User: What is the target?

Model: It is a Knr4/Smi1-like domain-containing protein from Actinomycetes, possibly just one domain of it. The binder is a 112-residue nanobody.

User: Here are the sequences, each numbered sequentially rather than by an antibody scheme.

Target: MDPMDTERADPADLDTLRAAFPPELRRPPLGWEAVHAFESEQGVVLPEPYRTMVAEICDGSGEGPADVDGLIPLERLPADWGPDTGQRAPAKPFPLTEAWVWEDDPRPYEELEPLIDEVGNDGSIVLGTDGCGLYWHLVVTGAQRGRIWAVSDVGAAPAEEEPGFADWVAHWAKSR

Starting nanobody: EVQLVESGGGLVQAGGSLRLSCVASGITSGFLAAAWYRQPPGNERDWVATIPFRKTKYADSVKGRFTVSRDNAKNTLYLQMNSLEPEDTATYYCWDALRRIWGQGTLVTVSS

Structure prediction before any mutation:
Amino acid sequence: MDPMDTERADPADLDTLRAAFPPELRRPPLGWEAVHAFESEQGVVLPEPYRTMVAEICDGSGEGPADVDGLIPLERLPADWGPDTGQRAPAKPFPLTEAWVWEDDPRPYEELEPLIDEVGNDGSIVLGTDGCGLYWHLVVTGAQRGRIWAVSDVGAAPAEEEPGFADWVAHWAKSR
Amino acid sequence: EVQLVESGGGLVQAGGSLRLSCVASGITSGFLAAAWYRQPPGNERDWVATIPFRKTKYADSVKGRFTVSRDNAKNTLYLQMNSLEPEDTATYYCWDALRRIWGQGTLVTVSS
């Protein structure tokens, strides 16, 4: 068993998540058996409190911090996800620790393209989209594990004011 | 504090052109994902165009007439509007998706 399987969600974070997603917004929770199966299959341990949320509270939502269709279920990608970006690899480390606007990078595009693909596909799950070419990722593997990142066709940056999942949800819920 | 300021709106005759600008202040990274929206008088805000680097998308009503671009060295988004029609009359807003902020808007009036 991966040592990360003993991580527990902060009860206050779970209270925040339950308040943010009233029952009518909740898609059915996945349950712990299915979460463990996903984690075993993908070779990851999901960060808390997201892990407990999908196991016990809801697996996706009708509304949420991602403007288009809320949070998507764990095993789904947004409808507009770009299939040409390569294969998803949540168990590989997320490659960034700081913002990178690759459009401004002076290197030749052929040197950048593999790195851009890694940012989009490695070390994260996709939580949803705002419909503007922006996707919200939760980092599951690597130094940024547990952080919320925005990824687009021009760059990637961590969420500055809402670094973790609970904070990101709470910020949205207060502004609703 | 991050702020977005649109400019370039005004009165123009049908068939004319305008170029809108959206200047961001207080940002340390360039725009990652942005969009232009418009709000016709008495109506809801409608999406006009999205500005991802390789996947720029336009609403059907503006395709071929509007062009979006970005200059991250100046922290500026542009909307070039050509062949304007009276139906394009609206307040135009830029939107920064990463920071979830709107600009104040700039009014475009297209007269026949």

Where is the site?

Model: It spans target strands carrying Leu134, Trp136 and Ala157, neighboring loops, and helical turns bearing Glu103 and Tyr109. All structures and outcomes here are computed, with no experiment behind them. Each mutant is compared with the parent, the best design so far.

User: The binder's Pro52, in CDR2, grazes target Val154. Does P52G reduce the predicted hold?

Model: Yes, the predicted hold is reduced, and the parent stays. The mutant has no reliable pose to explain why, though glycine may leave this loop too flexible in the starting design.

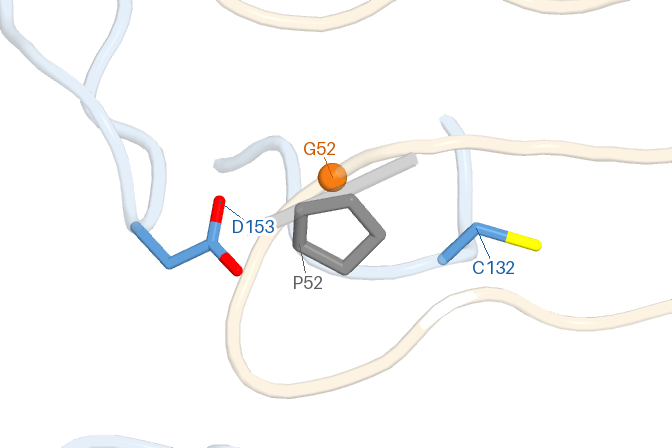
P52G near target Cys132 and Asp153, with the old side chain gray, the new one orange and target residues blue. Each close-up shows one of several predicted models, with close polar atoms joined by dashes; some don't hold up in repeat predictions, and the text doesn't count them.

User: Arg54, also in CDR2, lies against target Tyr109 and hydrogen-bonds to it. Would R54P lose grip?

Model: Yes, its grip is expected to loosen, so Arg54 stays. No dependable pose emerges. Proline restricts the backbone and lacks an amide hydrogen, either of which might disturb the loop.

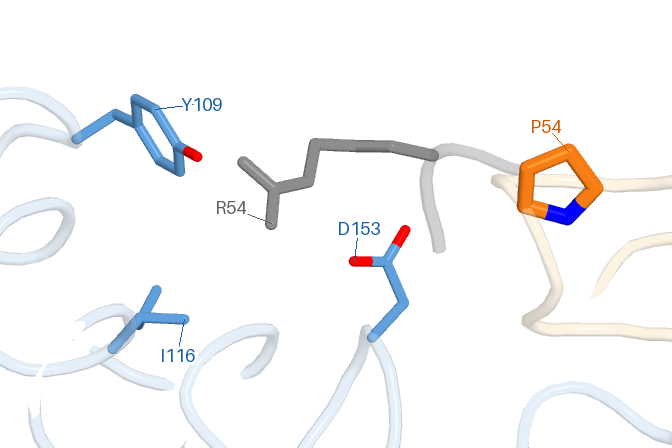
R54P laid onto the parent's pose, with target Tyr109, Ile116 and Asp153.

User: The binder's Phe53 rests against target Glu103, Asp153 and Val154. Gain, loss or no change from F53Y?

Model: Essentially no predicted change, and Phe53 stays. Tyrosine keeps Glu103 and Val154 but not Asp153, while binder Leu32 picks up Val154. The added hydroxyl seems to offer nothing.

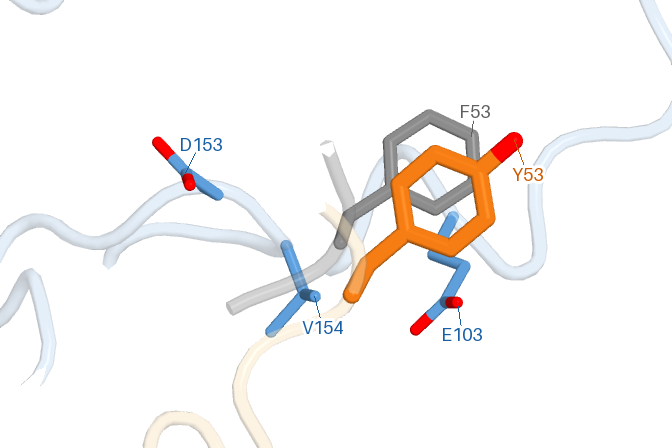
F53Y with target Glu103, Asp153 and Val154.

User: Ala35, in CDR1, only brushes target Cys132. Which way does A35Y shift predicted affinity?

Model: Neither way to speak of, so the swap is dropped. Tyrosine meets Cys132 and hydrogen-bonds to the target's Gly131 backbone, and binder Thr28 gains a hydrogen bond to target Glu160. These additions do not explain the flat result.

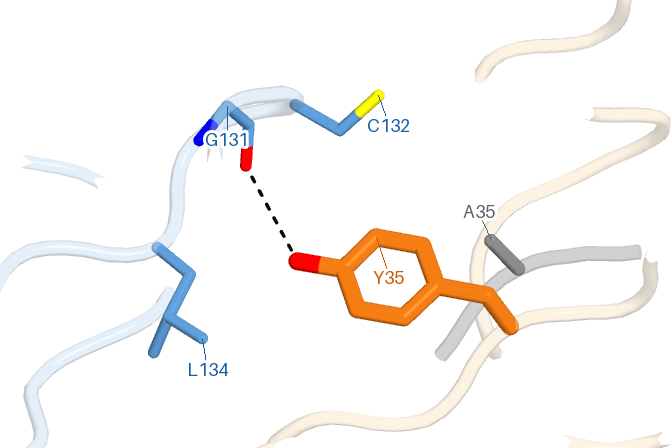
A35Y with target Gly131, Cys132 and Leu134.

User: Gly30, in CDR1, has no lasting contact with the target. Does G30P weaken the modelled hold?

Model: No, the modelled hold becomes firmer, and this mutant is the new parent. Pro30 sits against target Val101, and binder Ala33 gains contact with target Cys132. The ring probably supplies a small hydrophobic contact while steadying the loop.

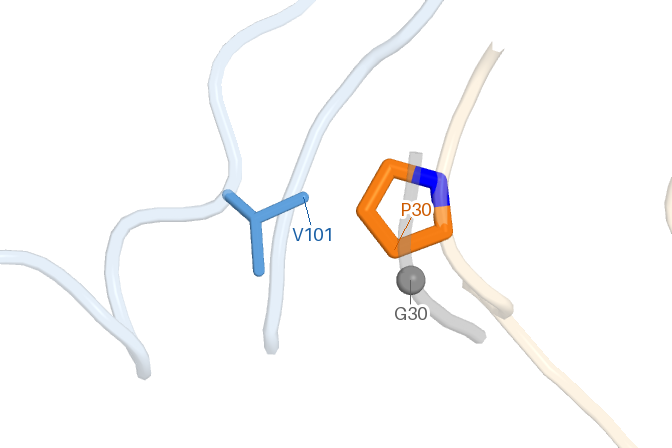
G30P with target Val101.

User: In this parent, binder Thr28 hydrogen-bonds to target Glu160. Would T28S lose grip?

Model: No, its predicted grip stays about the same, and Thr28 remains. Serine makes the same hydrogen bond, suggesting that threonine's methyl group contributes little.

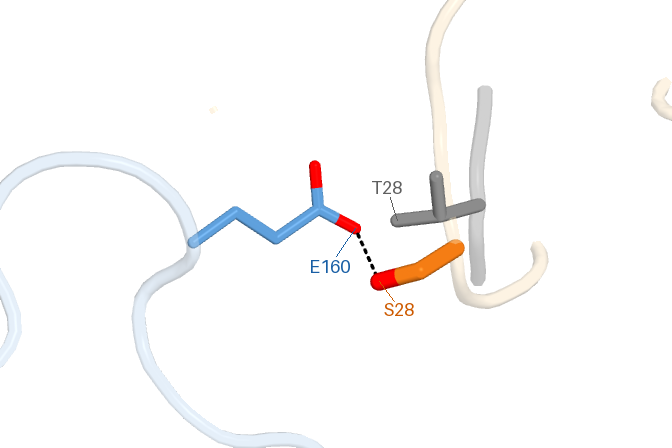
T28S with target Glu160.

User: Leu98, in CDR3, leans on target Trp136. Is L98Y a gain, a loss or neither?

Model: A predicted gain, and it is carried forward. Tyr98 contacts the target's Ala150, Ala157 and Glu160 and hydrogen-bonds to its Pro158 backbone. The longer aromatic side chain likely covers the small alanines while placing its hydroxyl within reach of the backbone.

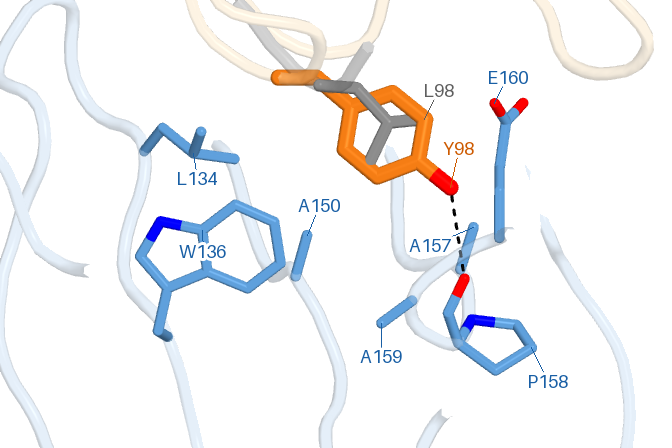
L98Y with target Leu134, Trp136, Ala150, Ala157, Pro158, Ala159 and Glu160.

User: With G30P+L98Y in place, binder Pro52 lightly touches target Asp153 and Val154. Predict the direction in which P52G shifts affinity here.

Model: Upward; predicted affinity rises, and Gly52 joins the parent. Glycine itself only skims target Glu103, Asp153 and Val154. However, binder Lys55 gains a salt bridge to target Asp84 and contact with Asp153, while binder Ala33 loses Cys132.

The same swap hurt the starting design. Perhaps a freer CDR2 can settle usefully only once the other loops are better anchored, though neither earlier swap can be singled out.

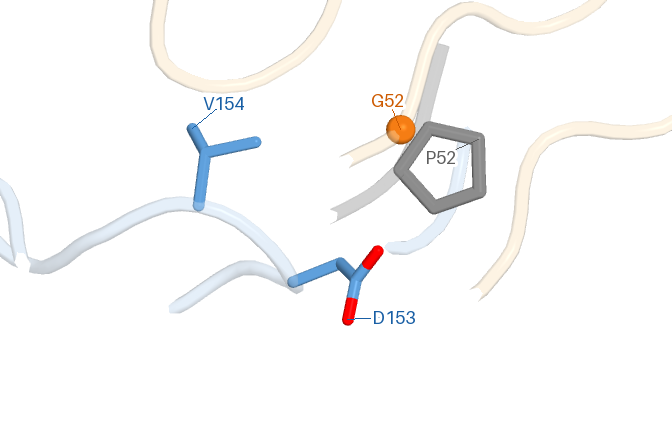
P52G with target Asp153 and Val154.

User: Binder Phe53 now touches target Trp102, Glu103, Tyr109, Asp153 and Val154, and its backbone hydrogen-bonds to Asp153. Does F53L reduce the predicted hold?

Model: Yes, the predicted hold is reduced, so Phe53 stays. Leucine keeps the backbone bond but loses Trp102 and Val154, and binder Lys55 loses its salt bridge to Asp84. A branched side chain may support the loop less well than a flat ring.

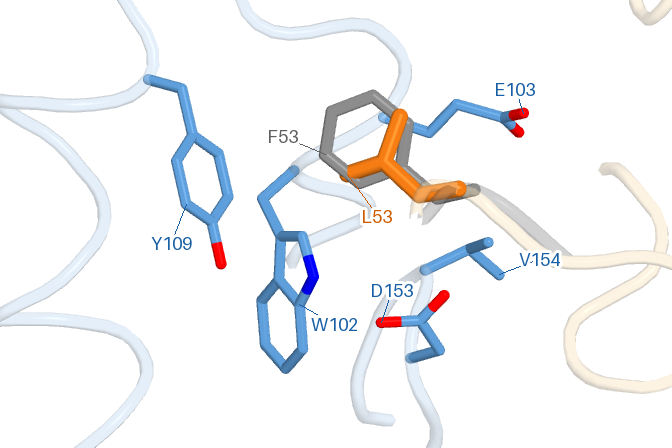
F53L with target Trp102, Glu103, Tyr109, Asp153 and Val154.

User: Starting from the same phenylalanine contacts, would F53H lose grip?

Model: No, its expected grip is about the same, and the parent is unchanged. Histidine gives up target Trp102 and Tyr109 but retains Glu103, Asp153, Val154 and the backbone bond. A smaller, more polar ring apparently suffices.

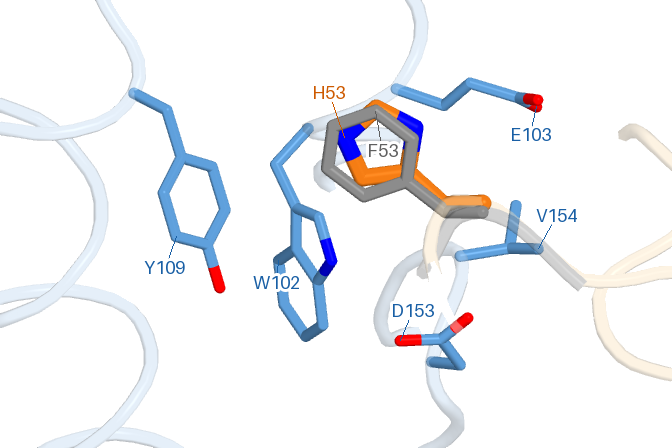
F53H with target Trp102, Glu103, Tyr109, Asp153 and Val154.

User: Phe53's neighbors on the target include the acidic Glu103 and Asp153. Gain, loss or no change from F53R?

Model: A predicted loss, so it is not kept. Arginine hydrogen-bonds to Tyr109 and touches it and Asp153, but forms no salt bridge. Contacts with Trp102, Glu103 and Val154 disappear, as do the backbone bond and the bridge from binder Lys55 to Asp84. Across the swaps here, a ring seems to matter more than charge, and each ring tried keeps Val154.

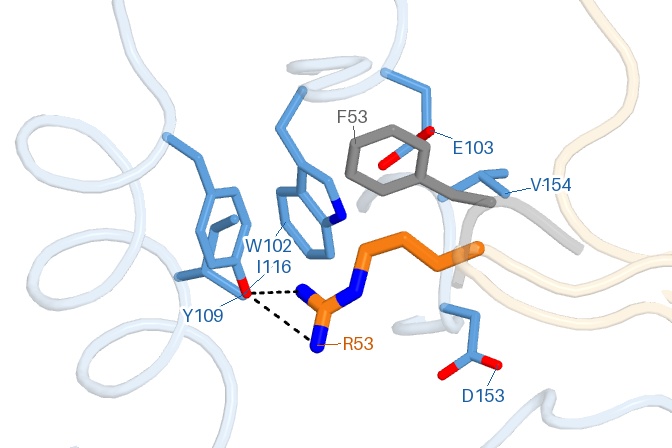
F53R with target Trp102, Glu103, Tyr109, Ile116, Asp153 and Val154.

User: Binder Arg54 now rests on target Tyr109, with a backbone hydrogen bond to target Asp153. Which way does R54V move predicted affinity?

Model: Neither way; predicted affinity is about unchanged, and Arg54 remains. Valine preserves both interactions, so the charge looks dispensable. Proline's earlier setback may therefore reflect its backbone, although that was in a different parent.

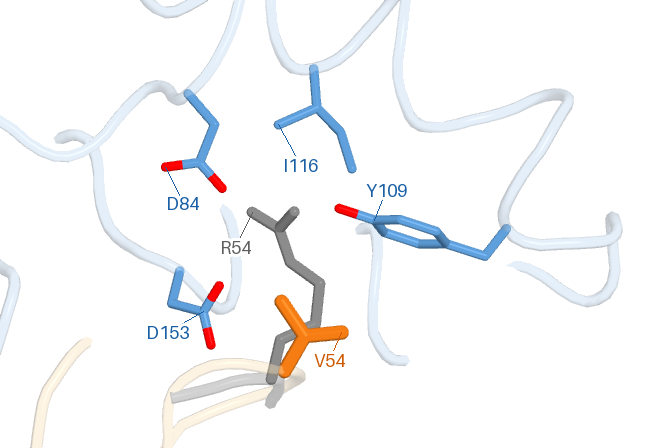
R54V with target Asp84, Tyr109, Ile116 and Asp153.

User: Binder Tyr98 now contacts target Trp136, Ala150, Ala157 and Glu160, and hydrogen-bonds to the Pro158 backbone. Does Y98I weaken the modelled hold?

Model: Yes, the modelled hold is greatly reduced, and Tyr98 stays. No trustworthy pose is found. Isoleucine lacks tyrosine's reach and hydroxyl, so hydrophobicity alone is probably not enough.

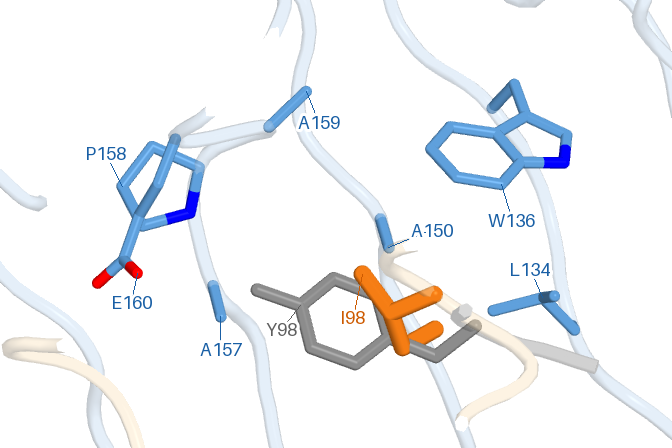
Y98I with target Leu134, Trp136, Ala150, Ala157, Pro158, Ala159 and Glu160.

User: Ser29, in CDR1, hydrogen-bonds to target Glu160. Would S29V lose grip?

Model: No, its grip is predicted to tighten, making this mutant the parent. Valine gives up the hydrogen bond and nestles against target Ala157. Covering that nonpolar surface may be worth more than a polar bond that competes with water.

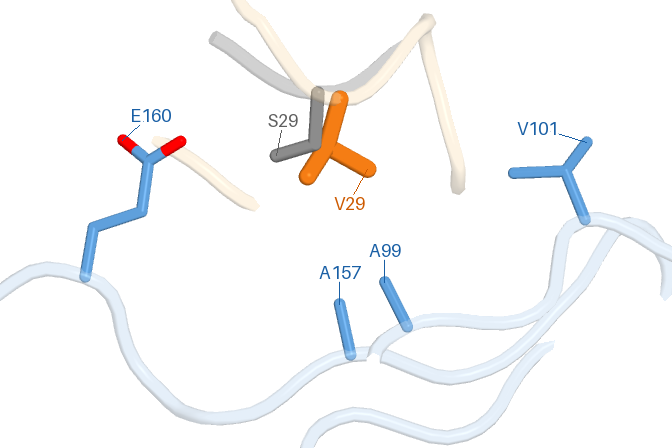
S29V with target Ala99, Val101, Ala157 and Glu160.

User: Binder Tyr98 still has the same target partners, from Trp136 to Glu160. Gain, loss or no change from Y98D?

Model: A predicted loss, and the parent stands. Aspartate touches only Leu134 and Trp136 and loses the Pro158 bond, although binder Val29 gains target Ala99. A short, charged side chain likely suits this largely nonpolar patch poorly. The contacts do not explain why isoleucine's drop is larger.

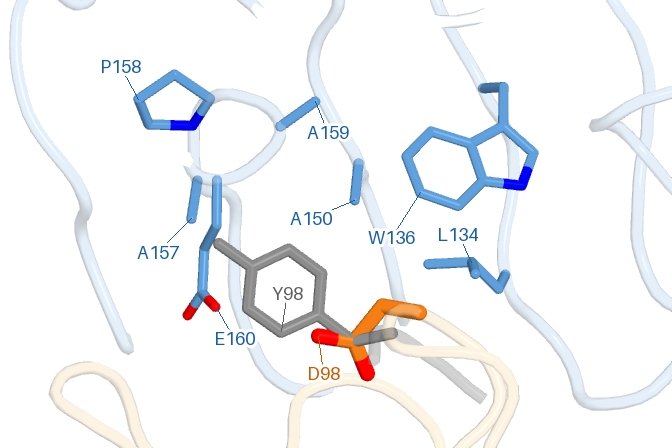
Y98D with target Leu134, Trp136, Ala150, Ala157, Pro158, Ala159 and Glu160.

User: Arg100, in CDR3, forms a salt bridge with target Asp130, touches target Pro65 and hydrogen-bonds to its backbone. Predict the direction in which R100K shifts affinity.

Model: Neither direction; predicted affinity is about level, so Arg100 stays. Lysine keeps the salt bridge and hydrogen bond, losing only the close fit against Pro65. Either long, positive side chain seems to serve.

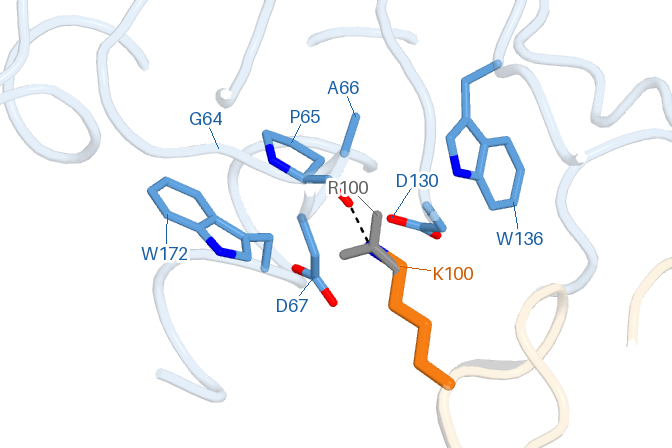
R100K with target Gly64, Pro65, Ala66, Asp67, Asp130, Trp136 and Trp172.

User: Which design is best overall?

Model: The one carrying S29V+G30P+P52G+L98Y. It is predicted to bind far better than the start, with a confidently modelled interface.

Final nanobody: EVQLVESGGGLVQAGGSLRLSCVASGITVPFLAAAWYRQPPGNERDWVATIGFRKTKYADSVKGRFTVSRDNAKNTLYLQMNSLEPEDTATYYCWDAYRRIWGQGTLVTVSS

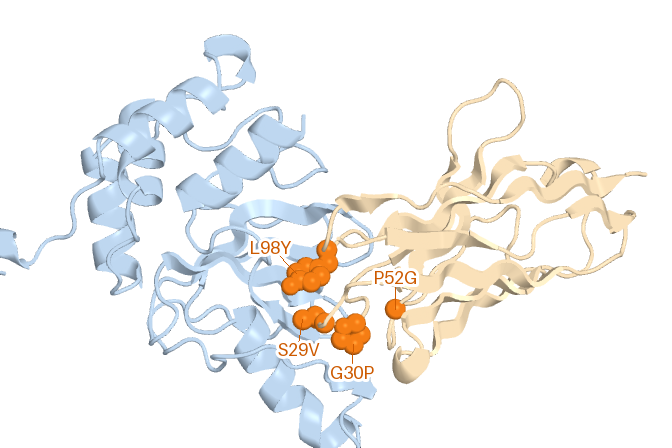
The final complex, with the target pale blue, the binder pale orange and side chains that differ from the start as orange spheres.

User: What does this target want from a binder?

Model: In CDR1, the predictions favor compact nonpolar residues, with Val29 against target Ala157 and Pro30 against target Val101. In CDR3, they favor tyrosine at 98, spanning the target from Trp136 to the Pro158 backbone, and a positive side chain at 100 for target Asp130.

In CDR2, they favor an aromatic ring at 53, beside target Glu103 and Val154, while 54 accepts arginine or valine. Glycine at 52 is favored only in the design already carrying G30P+L98Y, where binder Lys55 then reaches target Asp84.

Other modelled contacts are untested by swaps. These include binder Leu32 along the target's Gly155 to Ala157 strand, and salt bridges from binder Arg70 and Arg99 to target Glu103 and Glu160, respectively.

The predictions argue against leucine or arginine at binder position 53, proline at 54, and aspartate or especially isoleucine at 98.